Client: The target is peptidyl-tRNA hydrolase from Agaricomycotina: MASGPATNLVPKDNKSTGISDSESQVPRTDAPPKKESPLVMQIVVRRDLLEDSEERSKGWGVGPLMAQVAHAATAVIHETRGDPNTQAYLADLKGMHKLVHQVPNGTALVRLSEVLTTAGVLHHLWVEQPENVPTCLALAPNRRDNKIKKALKKADADKLWQG

The starting nanobody, numbered sequentially along its chain, is: QVQLVESGGGSVQAGGSLRLSCAASGSTLKNYWVGWYRQAPGKQRELVAAIISNGDADYADFVKGRFTISRDNAKNTVYLQMNSLKPEDTAVYYCKAIDLRKVTSYGLATYWGQGTQVTVSS

In silico complex, binder last:
Amino acid sequence: MASGPATNLVPKDNKSTGISDSESQVPRTDAPPKKESPLVMQIVVRRDLLEDSEERSKGWGVGPLMAQVAHAATAVIHETRGDPNTQAYLADLKGMHKLVHQVPNGTALVRLSEVLTTAGVLHHLWVEQPENVPTCLALAPNRRDNKIKKALKKADADKLWQG
Amino acid sequence: QVQLVESGGGSVQAGGSLRLSCAASGSTLKNYWVGWYRQAPGKQRELVAAIISNGDADYADFVKGRFTISRDNAKNTVYLQMNSLKPEDTAVYYCKAIDLRKVTSYGLATYWGQGTQVTVSS
Repeated sequence: MASGPATNLVPKDNKSTGISDSESQVPRTDAPPKKESPLVMQIVVRRDLLEDSEERSKGWGVGPLMAQVAHAATAVIHETRGDPNTQAYLADLKGMHKLVHQVPNGTALVRLSEVLTTAGVLHHLWVEQPENVPTCLALAPNRRDNKIKKALKKADADKLWQG
Repeated sequence: QVQLVESGGGSVQAGGSLRLSCAASGSTLKNYWVGWYRQAPGKQRELVAAIISNGDADYADFVKGRFTISRDNAKNTVYLQMNSLKPEDTAVYYCKAIDLRKVTSYGLATYWGQGTQVTVSS
């Protein structure tokens, strides 16, 4: 008697099959799936690091600014790797859509991070070391629902990068 | 762990000036984002001015040109110089600090003072 008969609970549970059938009979009148909005990552970049400022005598430029974007995007993906949206985003590498938004300076990035935190929106604010300066913020992949749109607007961070 | 104590509030006639101080202990503010907020009775708390570690400052439109935020790292203190005060500036003013070294996807390490009252009479 190998561990016995108990396994009869499992197999022909052809109920899995039966359950499948019942799911296939879900009402035909349901609206088409509305969850087809693409996943996007919004990346918010401070504009004053691109142009000359009193604080940026020689340290920045296009190359370093691009590195900040990569830092923020990488960090948010790593920290949210258990989130279903991040997993789905990464499962389709050809469709990793990103939108770049602008804000004027680093103080604005911190304000945005506070608004997003209060709204329960996952994101990462990149703070460049050793200067300890906020440079860029990336939202975790999302479907641009009303919560996210309202948070970006409240923080004056809903403008796409111009230029 | 940082602890913040505001001071410098009080009563003043319209057109007058006050200087608020946010003194920190337990940690240095030089690596913090520091903001002044205010809350009038029945109103939501609103940002007035903020300063980050490199000295960049940002101001709400309603105080631009009248208020100046500054920091003195030797005294571990952030100041709000408030000039040309109006009765609508009457509120409790709060100092907030955010440790920029402890940023995560889950939130910001945030610290609040207990507030100081500013009253501007006509």

All structures and binding outcomes here are computed, not measured.

With V103T in the company of two neighbouring changes, V103->T/T104->S/S105->A, would the binder hold the target more firmly?

Consultant: Yes, more firmly in the prediction, so this mutant becomes the template. In CDR3, T103 hydrogen bonds to the backbone of target L125, where valine only packed. S104 stays peripheral. A105 gives up serine's bonds to target E79 and H123, but still rests against E79 and bonds to it through its own backbone. No single change can take the credit.

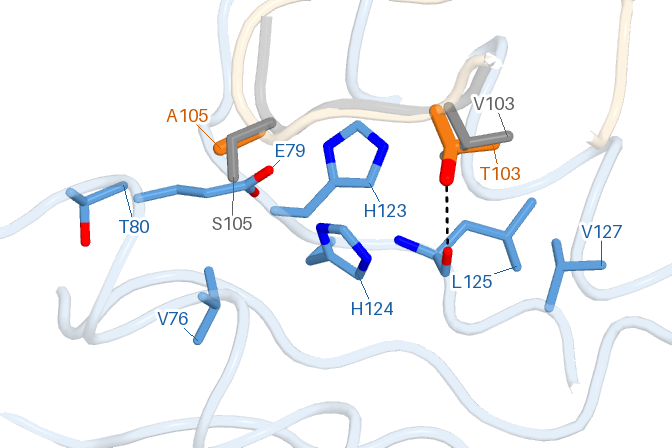
S105->A and V103->T near target E79, H123 and L125, with old side chains gray, new ones orange and target residues blue. The close-ups each come from a single predicted structure, whose polar contacts are dashed; the text goes by what most predictions agree on, which may be fewer bonds.

Client: Could you say whether I52->F is favourable for binding?

Consultant: Yes, it is predicted favourable and is carried forward. In CDR2, isoleucine meets only target P134, while the larger ring also reaches G106 and V133. Binder W33 and D58 gain hydrogen bonds to target T107, and binder D56 pairs with target R56.

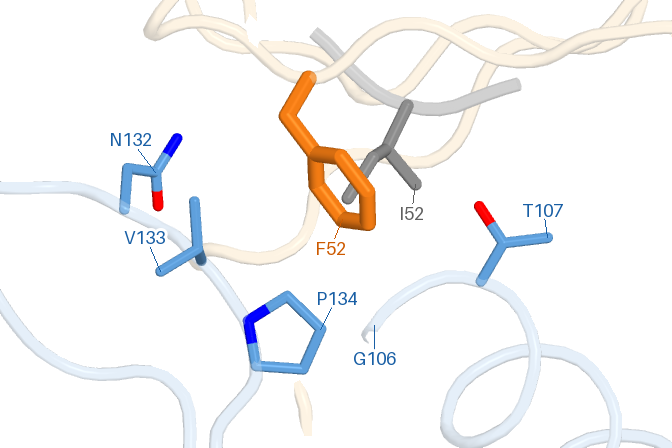
I52->F near target G106, V133 and P134.

Client: How's binding affected by F52->T/K96->N?

Consultant: Very negatively, as modelled, so the template stays. The binder shifts, and T52 lies against target E114, away from the ring's patch. N96 loses lysine's salt bridge to E114, and binder W33 loses its bond to target T107. Giving up the large hydrophobic side chain may contribute, but neither change is isolated.

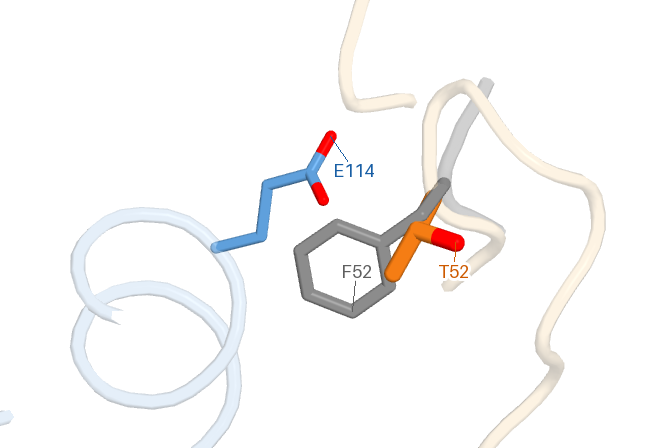
F52->T near target E114, with the old binder laid onto the new pose.

Client: Would T103->R give a firmer hold?

Consultant: No, the predicted hold is about the same, and threonine stays. Arginine keeps the bond to target L125's backbone and reaches H124 and V127, yet these extra contacts bring no clear benefit.

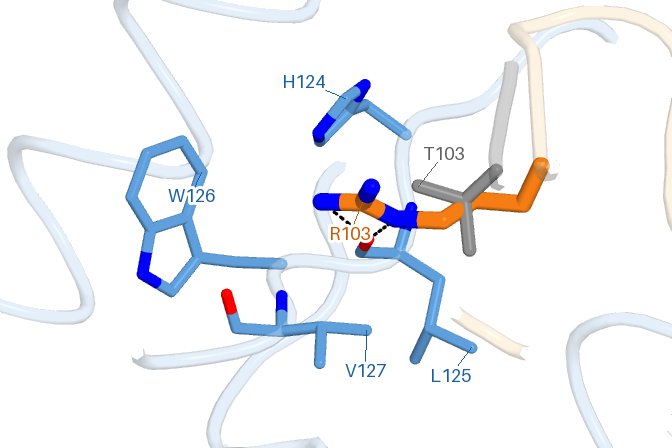
T103->R near target H124, L125 and V127.

Client: Is A57->G/R101->N/L108->P favourable?

Consultant: No, it is predicted unfavourable. G57 loses a faint contact with target E55, N101 remains marginal, and P108 brushes only target S113, where leucine also grazed V110, E114 and L125. Binder W33's bond to target T107 disappears too. Glycine loosens a backbone and proline restricts it, so altered loop shape may be responsible.

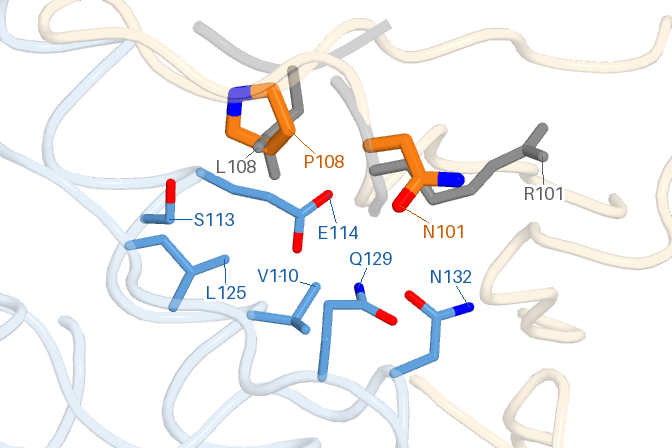
L108->P and R101->N near target S113, E114, Q129 and N132.

Client: How's binding affected by T28->S?

Consultant: It isn't, really, in the prediction, and the template stands. Neither side chain at this CDR1 position makes lasting contact with the target.

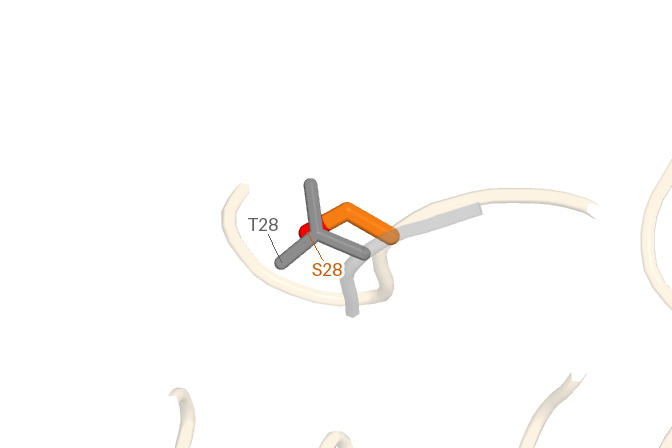
T28->S, with no target residue close enough to draw.

Client: Would the binder hold on more firmly with S53->L/R101->K/T103->V?

Consultant: No, less firmly, as computed. L53 and V103 replace hydrogen bonds to target N132 and L125 with packing, while K101 loses arginine's faint contacts. Binder N31 also loses its backbone bond to N132. This suggests that these sites prefer polar partners, though the effects cannot be separated.

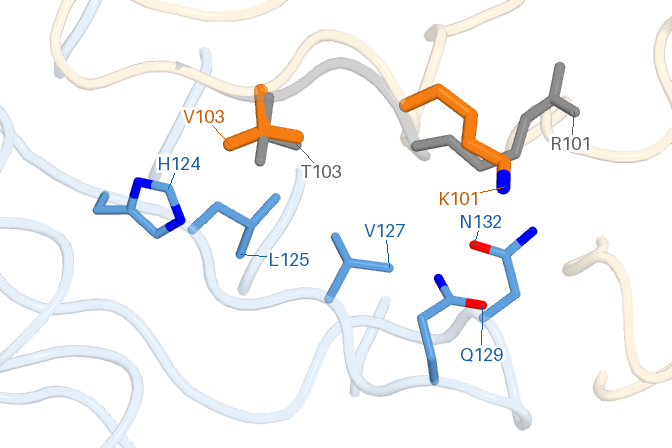
T103->V and R101->K near target L125, Q129 and N132.

Client: Could you say whether D56->S is favourable?

Consultant: It is predicted neutral and is not kept. Serine drops the salt bridge to target R56, while binder L100 and L108 gain packing. The bridge appears dispensable.

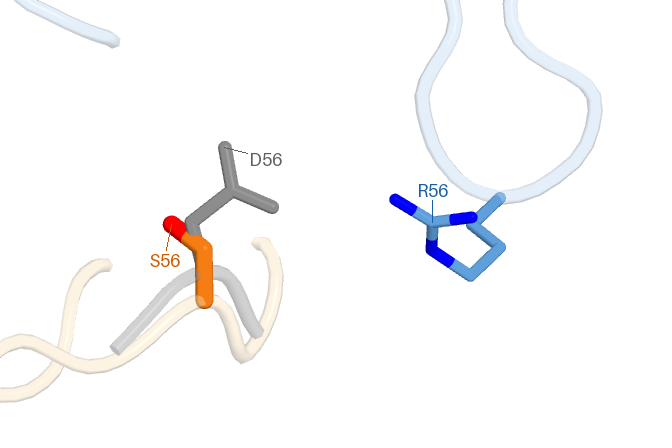
Binder D56->S near target R56.

Client: How's binding affected by D56->R?

Consultant: Hardly at all, as modelled, so aspartate stays. The binder's arginine pairs with target D48, D52 and E55 but also approaches the positive R46. This patch carries both charges, which may be why it accepts either.

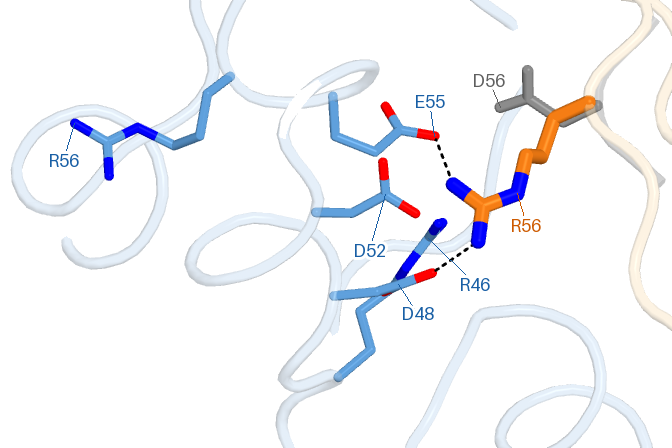
Binder D56->R near target R46, D48, D52 and E55.

Client: Would G107->D make the hold firmer?

Consultant: No, a weaker hold is predicted. Glycine in CDR3 grazes target T117, whereas aspartate finds no stable partner. Contacts elsewhere are both gained and lost, giving no clear explanation; the loop may need glycine's small size or flexibility.

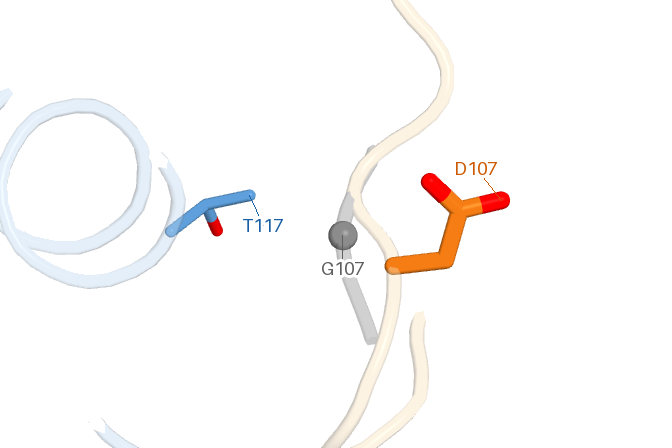
G107->D near target T117.

Client: Is F52->L a favourable change?

Consultant: Neither favourable nor harmful in the prediction, and phenylalanine stays. Leucine keeps only target P134, while hydrogen bonds elsewhere are lost at target T107 and gained at N132. Isoleucine also meets only P134, so direct contacts don't explain why leucine matches the ring.

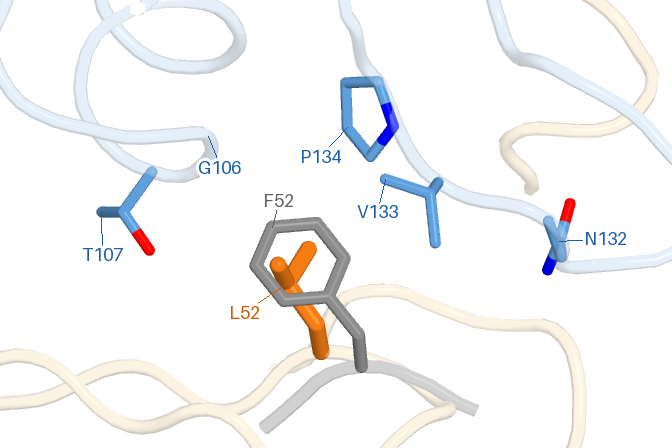
F52->L near target G106, V133 and P134.

Client: How's binding affected by L108->T/T110->G?

Consultant: Positively, as computed, and this mutant becomes the template. T108 lightly meets target S113 and T117, and G110 loses a faint contact with E114. The benefit may be indirect: with these smaller CDR3 residues, binder F52 and L100 settle against target V110, and binder Y37 bonds to E114.

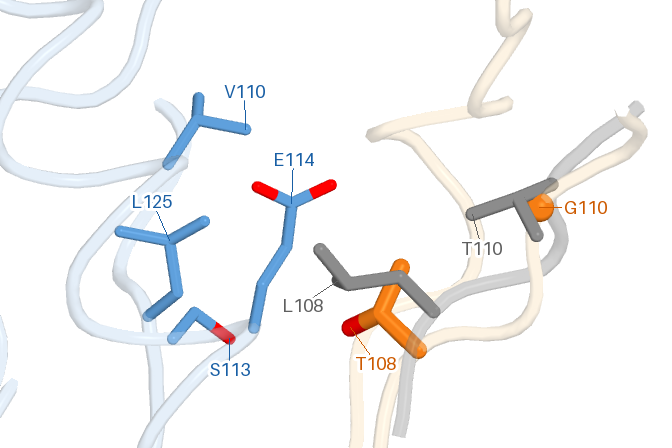
L108->T and T110->G near target V110, S113 and E114.

Client: Would the binder hold more firmly with G107->S?

Consultant: No, less firmly, the model predicts. Serine grazes target T117 as glycine does, and binder T108 gains a bond there, but binder T103 loses its bond and packing with target L125. Even a small side chain seems to disturb this loop.

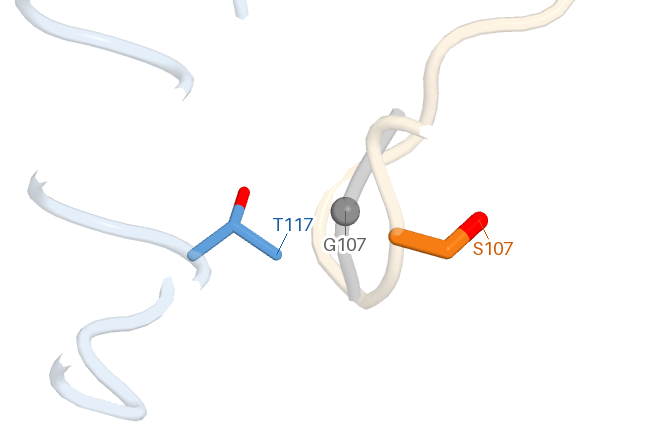
G107->S near target T117.

Client: Could you say whether F52->Y/R101->K/T108->N is favourable?

Consultant: No, it is predicted strongly unfavourable. Tyrosine adds hydrogen bonds to target T107 but loses V110 and V133. K101 stays marginal, N108 loses its light contacts, and binder L100 and T103 let go of target V110 and L125. Lost hydrophobic packing plausibly outweighs the new bonds, whichever change causes it.

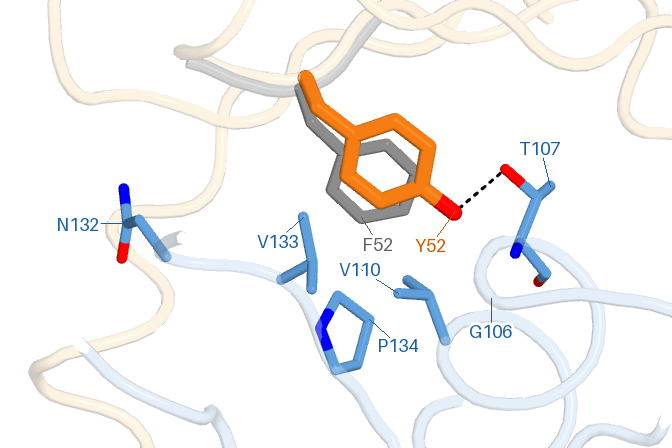
F52->Y near target G106, T107, V110, V133 and P134.

Client: How's binding affected by K96->E?

Consultant: Positively, in the prediction, making this the new template. At the base of CDR3, a salt bridge to target E114 gives way to two neighbouring negative charges, and binder Y37 loses its bond to E114. Binder T108 gains packing against target S113, but the contacts don't explain the improvement.

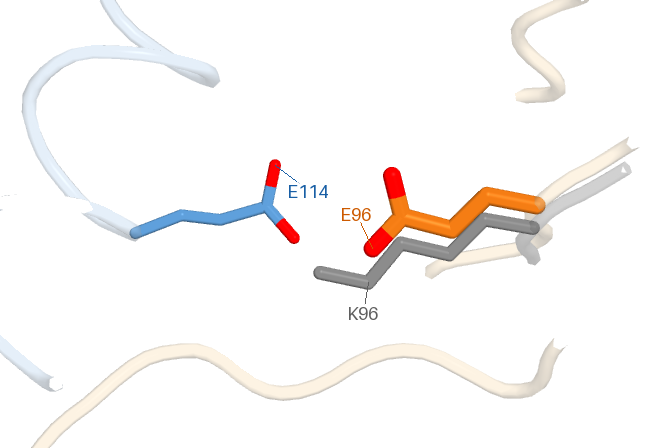
K96->E near target E114.

Client: Would W33->I/S104->Y/T108->H give a firmer hold?

Consultant: No, the predicted hold is far weaker, and the binder cannot be placed reliably. In the template, W33 bonds to target T107 and covers T107 and V110, S104 is peripheral, and T108 bonds to target S113 and T117. Removing the broad CDR1 ring or crowding CDR3 could each be responsible.

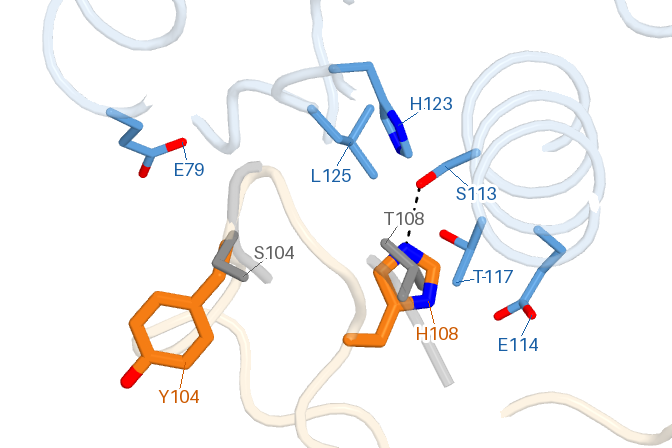
T108->H and S104->Y near target E79, S113, T117 and H123.

Client: Is D58->T/S104->N/A105->Q favourable?

Consultant: It is neutral as modelled, so the template stays. T58 keeps a bond to target T107 and removes a like charge near D48, but loses N105. N104 stays peripheral, and Q105 adds contacts with target E79 and T80. Binder L47 and A50 lose their packing against target T107, so gains and losses may cancel.

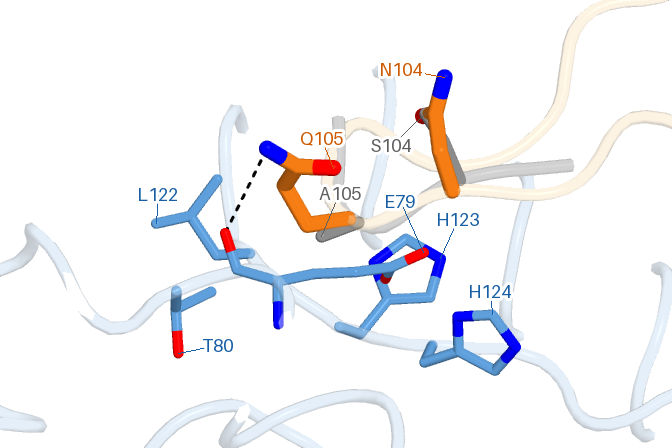
A105->Q and S104->N near target E79, T80 and H123.

Client: Which design comes out best overall?

Consultant: The one carrying I52->F/K96->E/V103->T/T104->S/S105->A/L108->T/T110->G. It is predicted to bind far better than the start, with a confidently modelled interface: QVQLVESGGGSVQAGGSLRLSCAASGSTLKNYWVGWYRQAPGKQRELVAAIFSNGDADYADFVKGRFTISRDNAKNTVYLQMNSLKPEDTAVYYCEAIDLRKTSAYGTAGYWGQGTQVTVSS

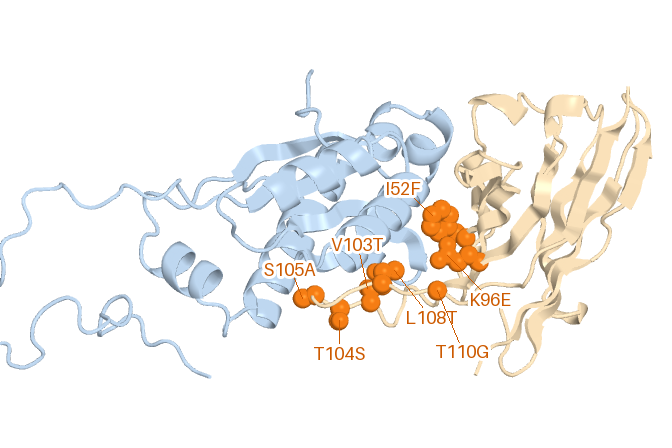
The final complex, with the target pale blue, the binder pale orange and changed side chains as orange spheres.

Client: What does this target want from a binder?

Consultant: The predictions favour hydrophobic cover around target T107, V110, V127 and P134, supplied by binder W33, F52 and L100, with leucine also serving at 52. Hydrogen bonds surround this core: binder N31 and S53 to target N132, binder D58 to target T107, binder T108 to target S113 and T117, and the backbone of binder A105 to target E79 and H123.

On the binder, they favour glycine at 107 and glutamate over lysine at 96. Threonine at 108 and glycine at 110 help as a pair, position 103 accepts threonine or arginine, and charge at 56 matters little. They disfavour side chains at binder 107 and combinations that strip the hydrophobic cover or the bonds to target N132 and L125. An extra salt bridge or hydrogen bond alone is no reason to expect firmer binding.